Edits to an antibody Fv designed against a DUF3718 domain-containing protein

Target, a DUF3718 domain-containing protein: MECDVMKSIVPCLALLASAPLAQAANFFISDSTHESKICLAAASGTPIQFDRAIRHSPMNFRTVAKHLQCNQTPVADFAKQFSQYPDIVVRLEPYQTGASAAASDASEILITASLR

Starting heavy and light chains, each numbered sequentially: VH: EVQLQQSGPELVQPGASVKISCKTSGYDFTVQYVHWVKQSHGKSLEWIGGIDALDSDASYKQSFKDKATLTVDKSSSTAYMELNSLTSEDSAVYYCATFGLKYWGQGTLVTVSA VL: DILLTQSPAILSVSPGERVSFSCRASQSIKGYLHWFQQRINGSPRLLIEYANFPESGIPSRFSGSGSGTDFTLTINSVESEDIADYYCQQTYSTPTTFGSGTKLEIK

This is the structural model for those sequences.
Amino acid sequence: MECDVMKSIVPCLALLASAPLAQAANFFISDSTHESKICLAAASGTPIQFDRAIRHSPMNFRTVAKHLQCNQTPVADFAKQFSQYPDIVVRLEPYQTGASAAASDASEILITASLR
Amino acid sequence: EVQLQQSGPELVQPGASVKISCKTSGYDFTVQYVHWVKQSHGKSLEWIGGIDALDSDASYKQSFKDKATLTVDKSSSTAYMELNSLTSEDSAVYYCATFGLKYWGQGTLVTVSA
Amino acid sequence: DILLTQSPAILSVSPGERVSFSCRASQSIKGYLHWFQQRINGSPRLLIEYANFPESGIPSRFSGSGSGTDFTLTINSVESEDIADYYCQQTYSTPTTFGSGTKLEIK
């Protein structure tokens, strides 16, 4: 596990070679709306927590998948970026818009939700 | 409070059709699916299908695709299920439900005379 | 379709006894199992969602447990108002399906 693989013009990231398992971001919501709670669950919740967040809201899954944005990112793309659970990402996959979500290296992420 | 009020009992002849209504109140009708469930006498519950009240997108259990038709009328916040070509096997109580299956109508008894 | 097998078909117990209802799935449904009560002439009433989360307003004597394929609903001290049929439902796979039910009788 040598640092030299990354040191040419790119920083040494040998300590992060298995990036998906090294991500331990903390998420905070900007308010207590259903939209913000669903975004939180999409990023950091289990599949059941995600389902319950929707079920306890006035919205159905299709409305959430089509119209919810988390930090100005469609929820499908937001979940792809942050979720550790394939089940959430697979369910939202038909609604992904592509590579609109950027990778984040922040350890603390504030969530602002909107319904578009 | 969320309420679903179904139309009254139906006594019908074999081969006829019936249309059951499910009038909703206490929530925005367009934000939730309406599901339909069959319960034959003394038997378990069977999901028939569900409809998204916003765009009328309906899905059905395969065994009900040629039997049931789900529709909605947004202006009256009412969901409908039509059952066609009735036989004695269609005699059952039919429920509508919403918010998943959290809130239920009172049920509609359909009796197909022998 | 996922088959849910409930056993036994009938439970007959005395008031105050602890009772457990069994529901088995034909394949893993993880935690996507829900429990309903249906009293005579009544509509189904959601008791427990996602295996072990009680619905608001449900008496604390009701609890659920299990994951994967084996699930249990428990009433820790049966009361006469608990006379009903009990059904499990899975929402893991479409179509959603129900178990055959267990009838609770009080001696």

All structures and binding effects described here were computed, and none is an experimental finding.

1. With heavy Asp57→Tyr and Phe99→Leu and light Gly31→Pro and Phe53→Arg, the Fv was predicted to bind far more loosely than the starting design. No reliable pose emerged. Heavy Asp57 had formed a salt bridge with target Arg62, and light Phe53 had rested against target Arg52, where another arginine may have been repelled.

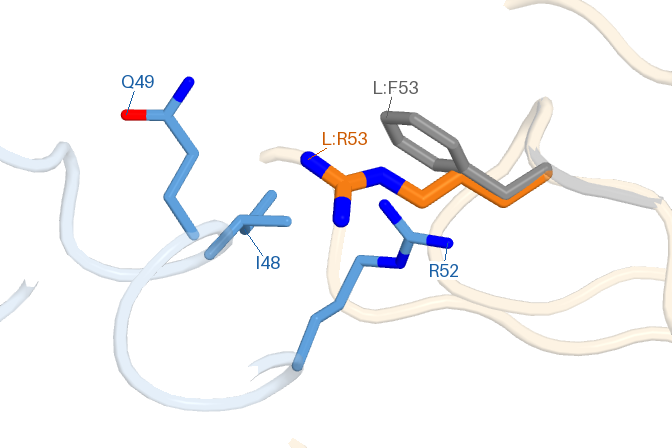
Light Phe53→Arg overlaid on the earlier pose, with the old side chain gray, the new one orange and target Ile48, Gln49 and Arg52 blue. Each close-up shows one of several predicted models, with close polar atoms joined by dashes; the description keeps to bonds found in a majority of the models.

2. Carrying heavy Lys102→Phe and light Lys30→Ser, the Fv was predicted to be a stronger binder, and it became the working design. Light Ser30 gave up a salt bridge to target Asp87, but the pose shifted and light Tyr32 gained a hydrogen bond to target Asp51. Heavy Phe102 grazed target Arg55. Removing two positive charges may have suited this arginine-rich surface.

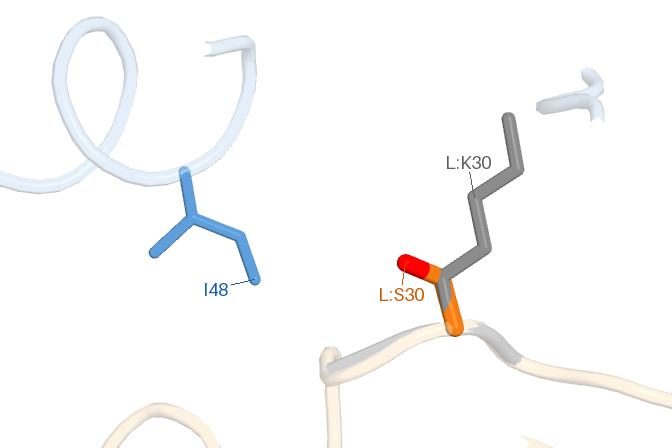
Light Lys30→Ser beside target Ile48, with the old binder overlaid on the new pose.

3. As a variant of the working design, heavy His35→Leu with light Tyr50→Ser was a much weaker predicted binder. Light Tyr50 had packed against target Ile48, Asp51 and Arg52, whereas serine only skimmed Ile48 and Arg52. Heavy Leu35 met target Met1, apparently without compensating for the lost ring.

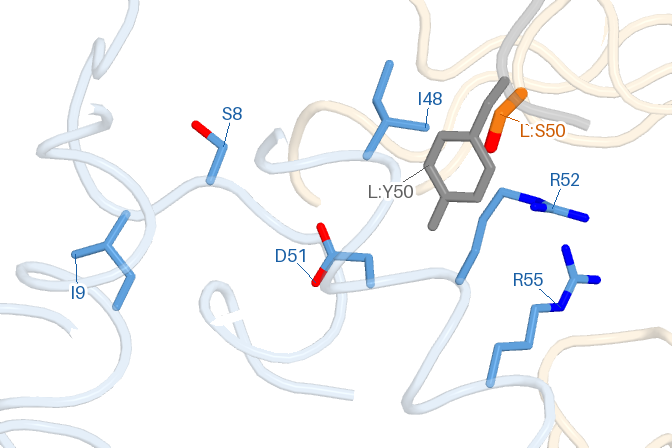
Light Tyr50→Ser with target Ile48, Asp51 and Arg52.

4. For the light Tyr32→Lys and Phe53→Ile variant, computed affinity declined sharply. Light Tyr32 had contacted target Pro11 and Ile48 and hydrogen-bonded to Asp51, while light Phe53 had covered target Arg52. Losing both rings may have been costly, but the new pose was too uncertain to interpret.

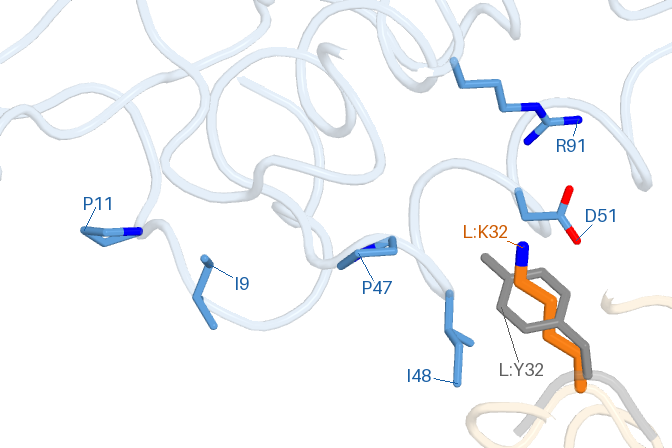
Light Tyr32→Lys with target Pro11, Ile48 and Asp51.

5. With heavy Leu54→Ile and light Tyr32→Lys, modelled binding was far looser. Light Lys32 traded the tyrosine's packing for a salt bridge to target Asp51, but lay near target Arg91, whose like charge may have offset the gain. Heavy residue 54 made no stable contact before or after.

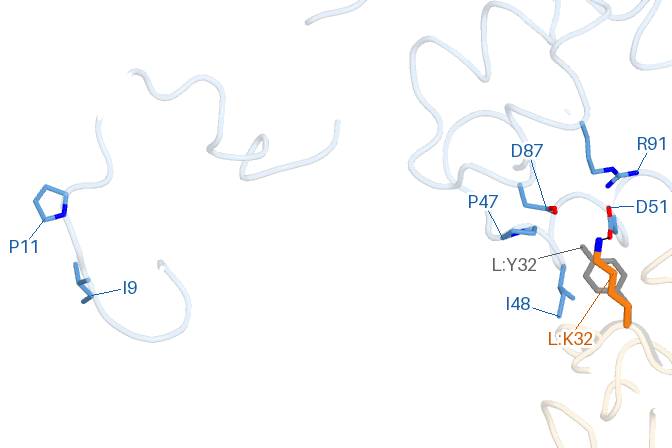
Light Tyr32→Lys with target Asp51, Asp87 and Arg91.

6. Carrying heavy Val31→Gln, Tyr33→Trp and Asp52→Ser and light Ser93→Asp, the Fv was predicted to be weaker than the working design. Heavy Gln31 hydrogen-bonded to target Asn60 and Thr63. However, target Arg62 lost its salt bridge to heavy Asp52 and its packing against heavy Tyr33, which plausibly mattered more.

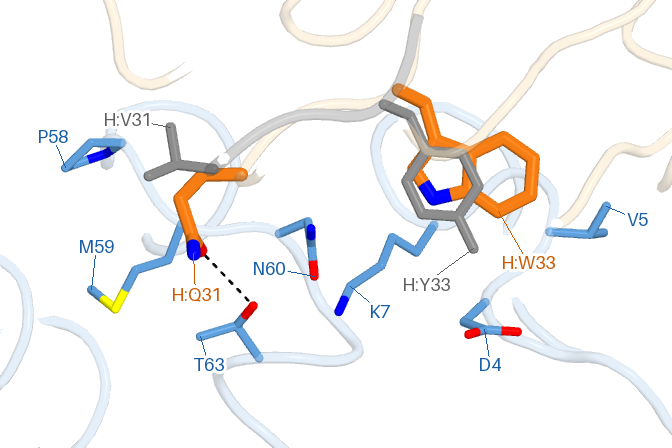
Heavy Val31→Gln and Tyr33→Trp with target Asp4, Pro58, Asn60 and Thr63.

7. The variant combining heavy Asp57→Glu and Phe99→Leu with light Gly31→Ala and Tyr50→Gln was a much weaker predicted binder. It could not be placed with confidence. Heavy Glu57 kept the charge that had paired with target Arg62, so losing the light Tyr50 ring was one possible cause.

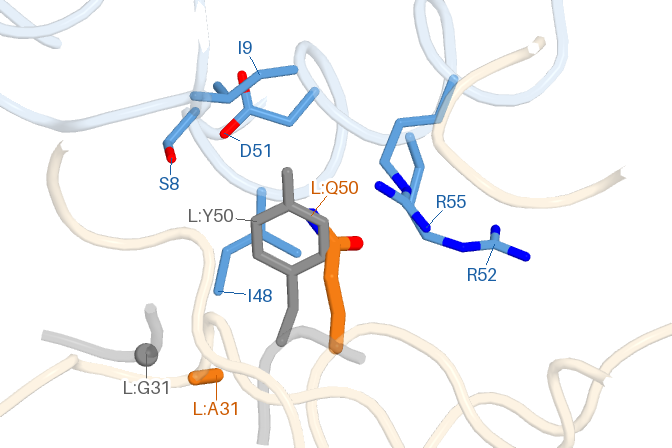
Light Tyr50→Gln and Gly31→Ala with target Ile48, Asp51 and Arg52.

8. For heavy Phe102→Asn with light Tyr32→Lys, Phe53→Ile and Glu55→Ala, predicted affinity fell steeply. Light Ile53 still packed against target Arg52. Light Lys32 touched target Asp51 without a salt bridge and sat near Arg91, suggesting a poorly compensated charge.

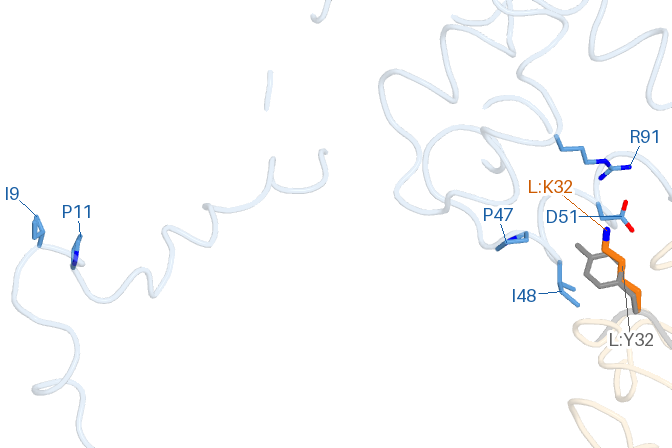
Light Tyr32→Lys with target Ile48, Asp51 and Arg91.

9. With heavy Asp28→Asn and light Tyr32→Phe, Phe53→Ala and Pro95→Thr, the Fv was expected to bind more loosely. Lacking a hydroxyl, light Phe32 lost the hydrogen bond to target Asp51, although light Tyr50 gained one. Light Ala53 scarcely reached target Arg52, so reduced packing may have contributed.

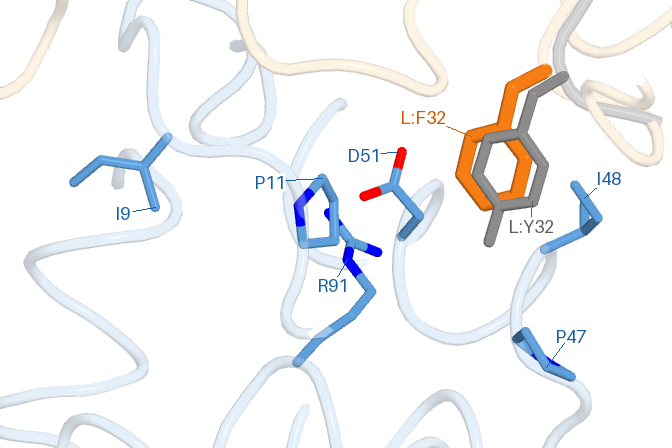
Light Tyr32→Phe with target Pro11, Ile48 and Asp51.

10. Carrying heavy Ser59→Thr and Phe102→His and light Ser28→Gly and Thr96→Arg, the Fv was modelled as a far weaker binder. The pose shifted, but heavy residue 102 still grazed target Arg55 and the other edited positions still lacked stable contacts. The contacts did not explain the result.

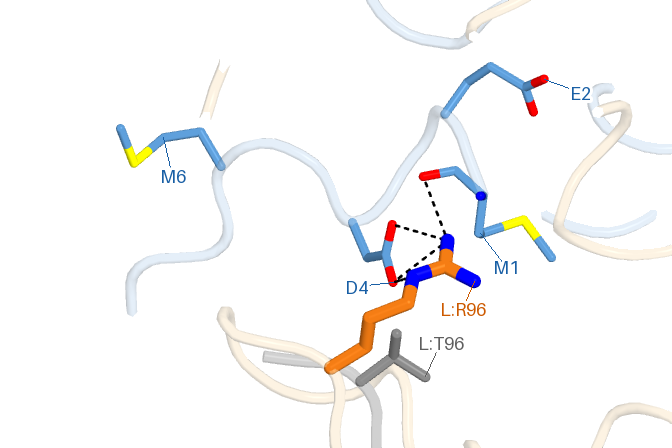
Light Thr96→Arg with target Met1, Glu2, Asp4 and Met6.

11. As a variant of the working design, heavy Thr30→Ser with light Tyr32→Lys was a much poorer predicted binder. No dependable pose was found. Heavy Thr30 had made no lasting contact, pointing tentatively to the loss of light Tyr32 from target Pro11, Ile48 and Asp51.

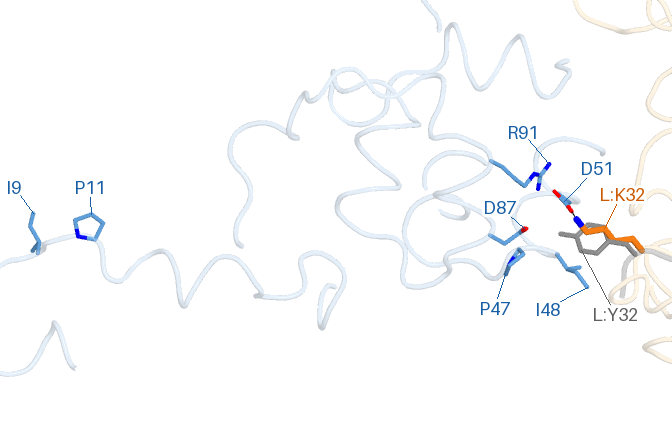
Light Tyr32→Lys with target Pro11, Asp51 and Arg91.

12. For the heavy Ser59→Trp and light Tyr32→Gly variant, computed affinity dropped greatly. Its pose was unresolved. Glycine has no side chain to replace the tyrosine's packing and hydrogen bond, and may also have loosened the loop. Heavy Ser59 had not engaged the target consistently.

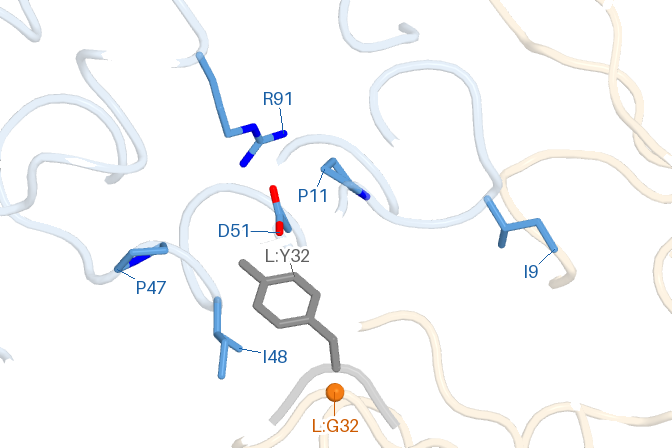
Light Tyr32→Gly with target Pro11, Ile48 and Asp51.

13. With heavy Phe99→Asn and Gly100→Phe and light Thr91→Tyr and Thr94→Tyr, predicted binding was far looser. Heavy Phe100 packed against target Ile54 and Arg55, and light Tyr94 against target Lys7. The added bulk may have forced the accompanying pose shift, in which hydrogen bonds to target Ile9, Asp51 and Met59 were lost.

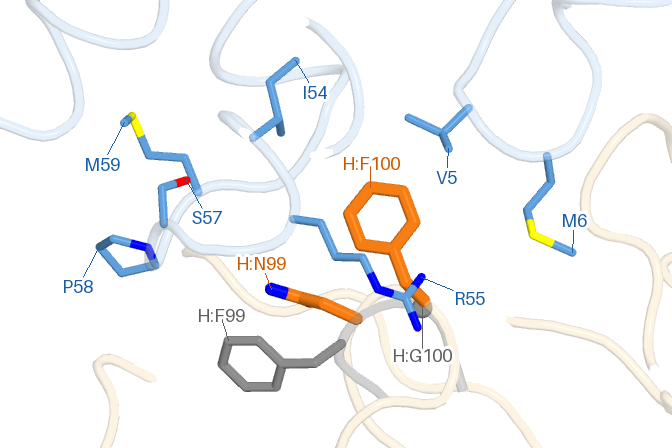
Heavy Gly100→Phe and Phe99→Asn with target Ile54, Arg55, Ser57 and Met59.

14. Carrying heavy Asp57→Asn and light Tyr50→Thr, Tyr92→Lys and Thr96→Ser, the Fv was predicted to be much weaker. Light Thr50 hydrogen-bonded to target Arg52, but light Lys92 lost the tyrosine's contact with target Pro11. Salt bridges from heavy Asp57 to target Arg62 and from light Glu49 to target Arg52 disappeared, probably outweighing the new bonds.

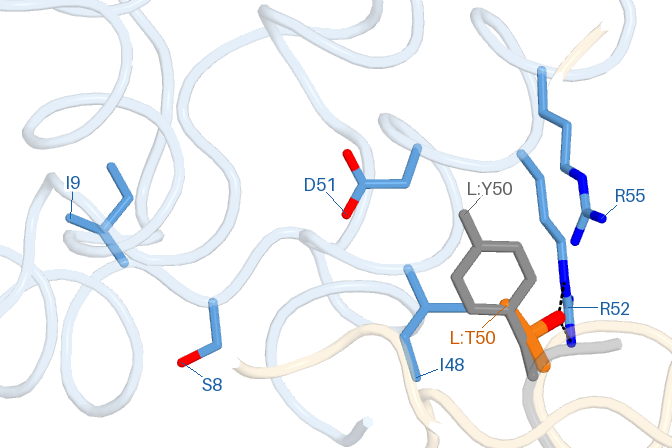
Light Tyr50→Thr with target Ile48, Asp51 and Arg52.

15. The variant combining heavy Thr30→Ser and Leu54→Ile with light Tyr32→Lys and Glu55→Ala was a stronger predicted binder and became the working design. In a shifted pose, heavy Ile54 newly packed against target Thr63 and His67, heavy Tyr27 against target His34 and Pro58, and heavy Val31 against target Leu115. Light Lys32 formed a salt bridge with target Asp51, still near Arg91, while heavy Ser30 and light Ala55 made no stable contact. Each edit had already appeared in a much poorer variant, so the gain seemed to depend on the combination and its pose.

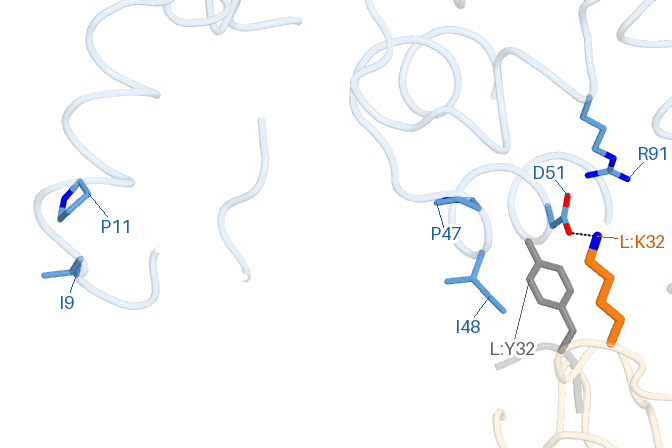
Light Tyr32→Lys with target Ile48, Asp51 and Arg91.

16. For heavy Tyr27→Leu, Val31→Ala and Asp52→Asn with light Thr91→Lys, predicted affinity fell far below that of the new working design. No pose was trustworthy. The edits shrank two side chains that had packed against target Pro58, altered a hydrogen-bond partner of target Thr63, and may have put positive charge near target Arg55.

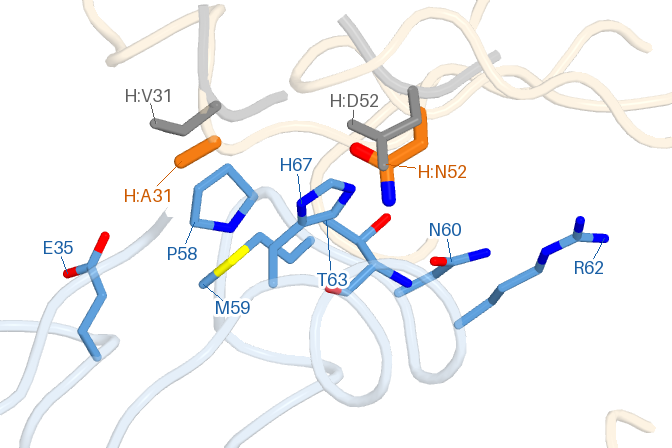
Heavy Asp52→Asn and Val31→Ala overlaid on the earlier pose, with target Pro58, Asn60 and Thr63.

17. With heavy Asp55→Phe and Phe99→Val and light Tyr50→His and Phe53→Gly, modelled binding was much looser. The new contacts could not be established. Heavy Asp55 had paired with target Lys66, heavy Phe99 had covered target Ser57 and Pro58, and both light rings had touched target Arg52, so charge pairing and packing probably both suffered.

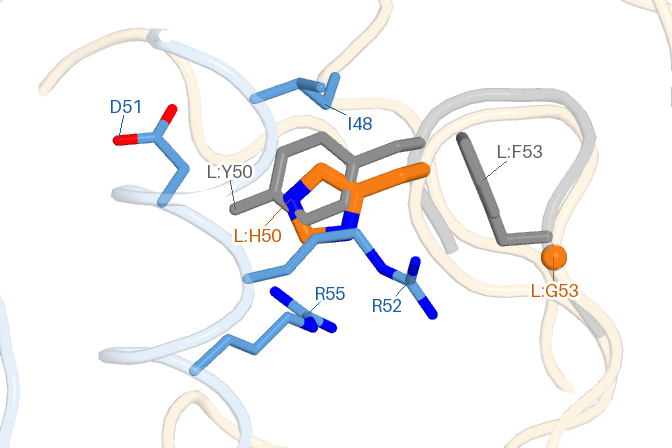
Light Tyr50→His and Phe53→Gly overlaid on the earlier pose, with target Ile48, Asp51, Arg52 and Arg55.

18. Carrying heavy Asp52→Asn, Asp57→His and Phe99→Met and light Tyr50→Ser, the Fv was predicted to be weaker than the working design. It adopted a different pose, with heavy Met99 against target Pro47, Ile48 and Asp51, roughly where light Tyr50 had been. Losing that ring and the heavy Asp57 salt bridges to target Arg62 and Lys66 may have released the earlier orientation.

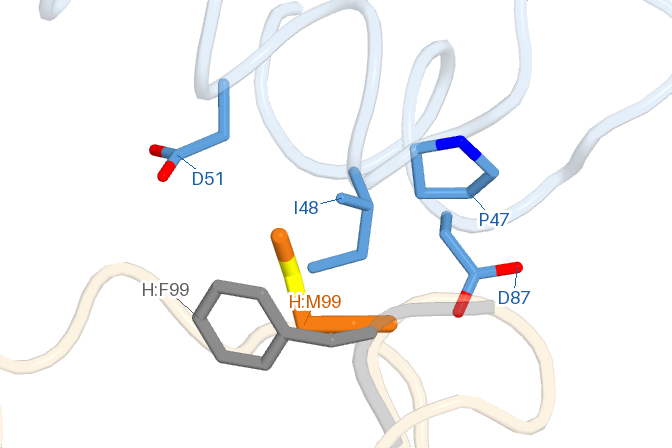
Heavy Phe99→Met with target Pro47, Ile48, Asp51 and Asp87, with the old binder overlaid on the new pose.

The best design was variant 15, which had a confidently modelled interface and far better predicted binding than the start. It carried heavy Thr30→Ser, Leu54→Ile and Lys102→Phe and light Lys30→Ser, Tyr32→Lys and Glu55→Ala.

Final sequences: VH: EVQLQQSGPELVQPGASVKISCKTSGYDFSVQYVHWVKQSHGKSLEWIGGIDAIDSDASYKQSFKDKATLTVDKSSSTAYMELNSLTSEDSAVYYCATFGLFYWGQGTLVTVSA VL: DILLTQSPAILSVSPGERVSFSCRASQSISGKLHWFQQRINGSPRLLIEYANFPASGIPSRFSGSGSGTDFTLTINSVESEDIADYYCQQTYSTPTTFGSGTKLEIK

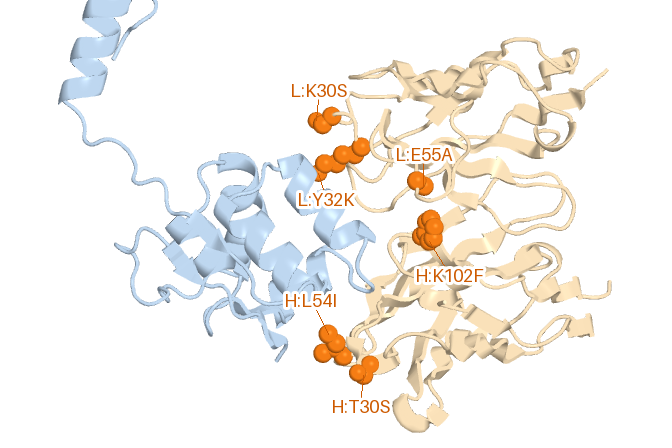
The final complex, with the target pale blue, the binder pale orange and side chains that differ from the start as orange spheres.

The predictions favored acidic side chains facing the target's basic helices: heavy Asp55 and Asp57 at target Lys66, heavy Asp57 also at target Arg62, and light Glu49 at target Arg52 and Arg55. Beside these, heavy Asp52 supplied a hydrogen bond and heavy Ile54 nonpolar packing at target Thr63. They also favored aromatic cover, with light Tyr50 and Phe53 on the target helix around Arg52, and heavy Tyr27 and Phe99, joined by Val31 and Tyr33, on the target loop spanning Ser57 to Asn60. Light position 32 fared best as a polar partner for target Asp51, either tyrosine or, in just one combination, lysine.

The predictions argued against trimming the rings at light 50 and 53 or heavy 99, neutralizing those heavy aspartates, and adding positive charge near the target's arginines without a compensating partner. Because every variant carried several edits, these preferences remained inferences from combinations.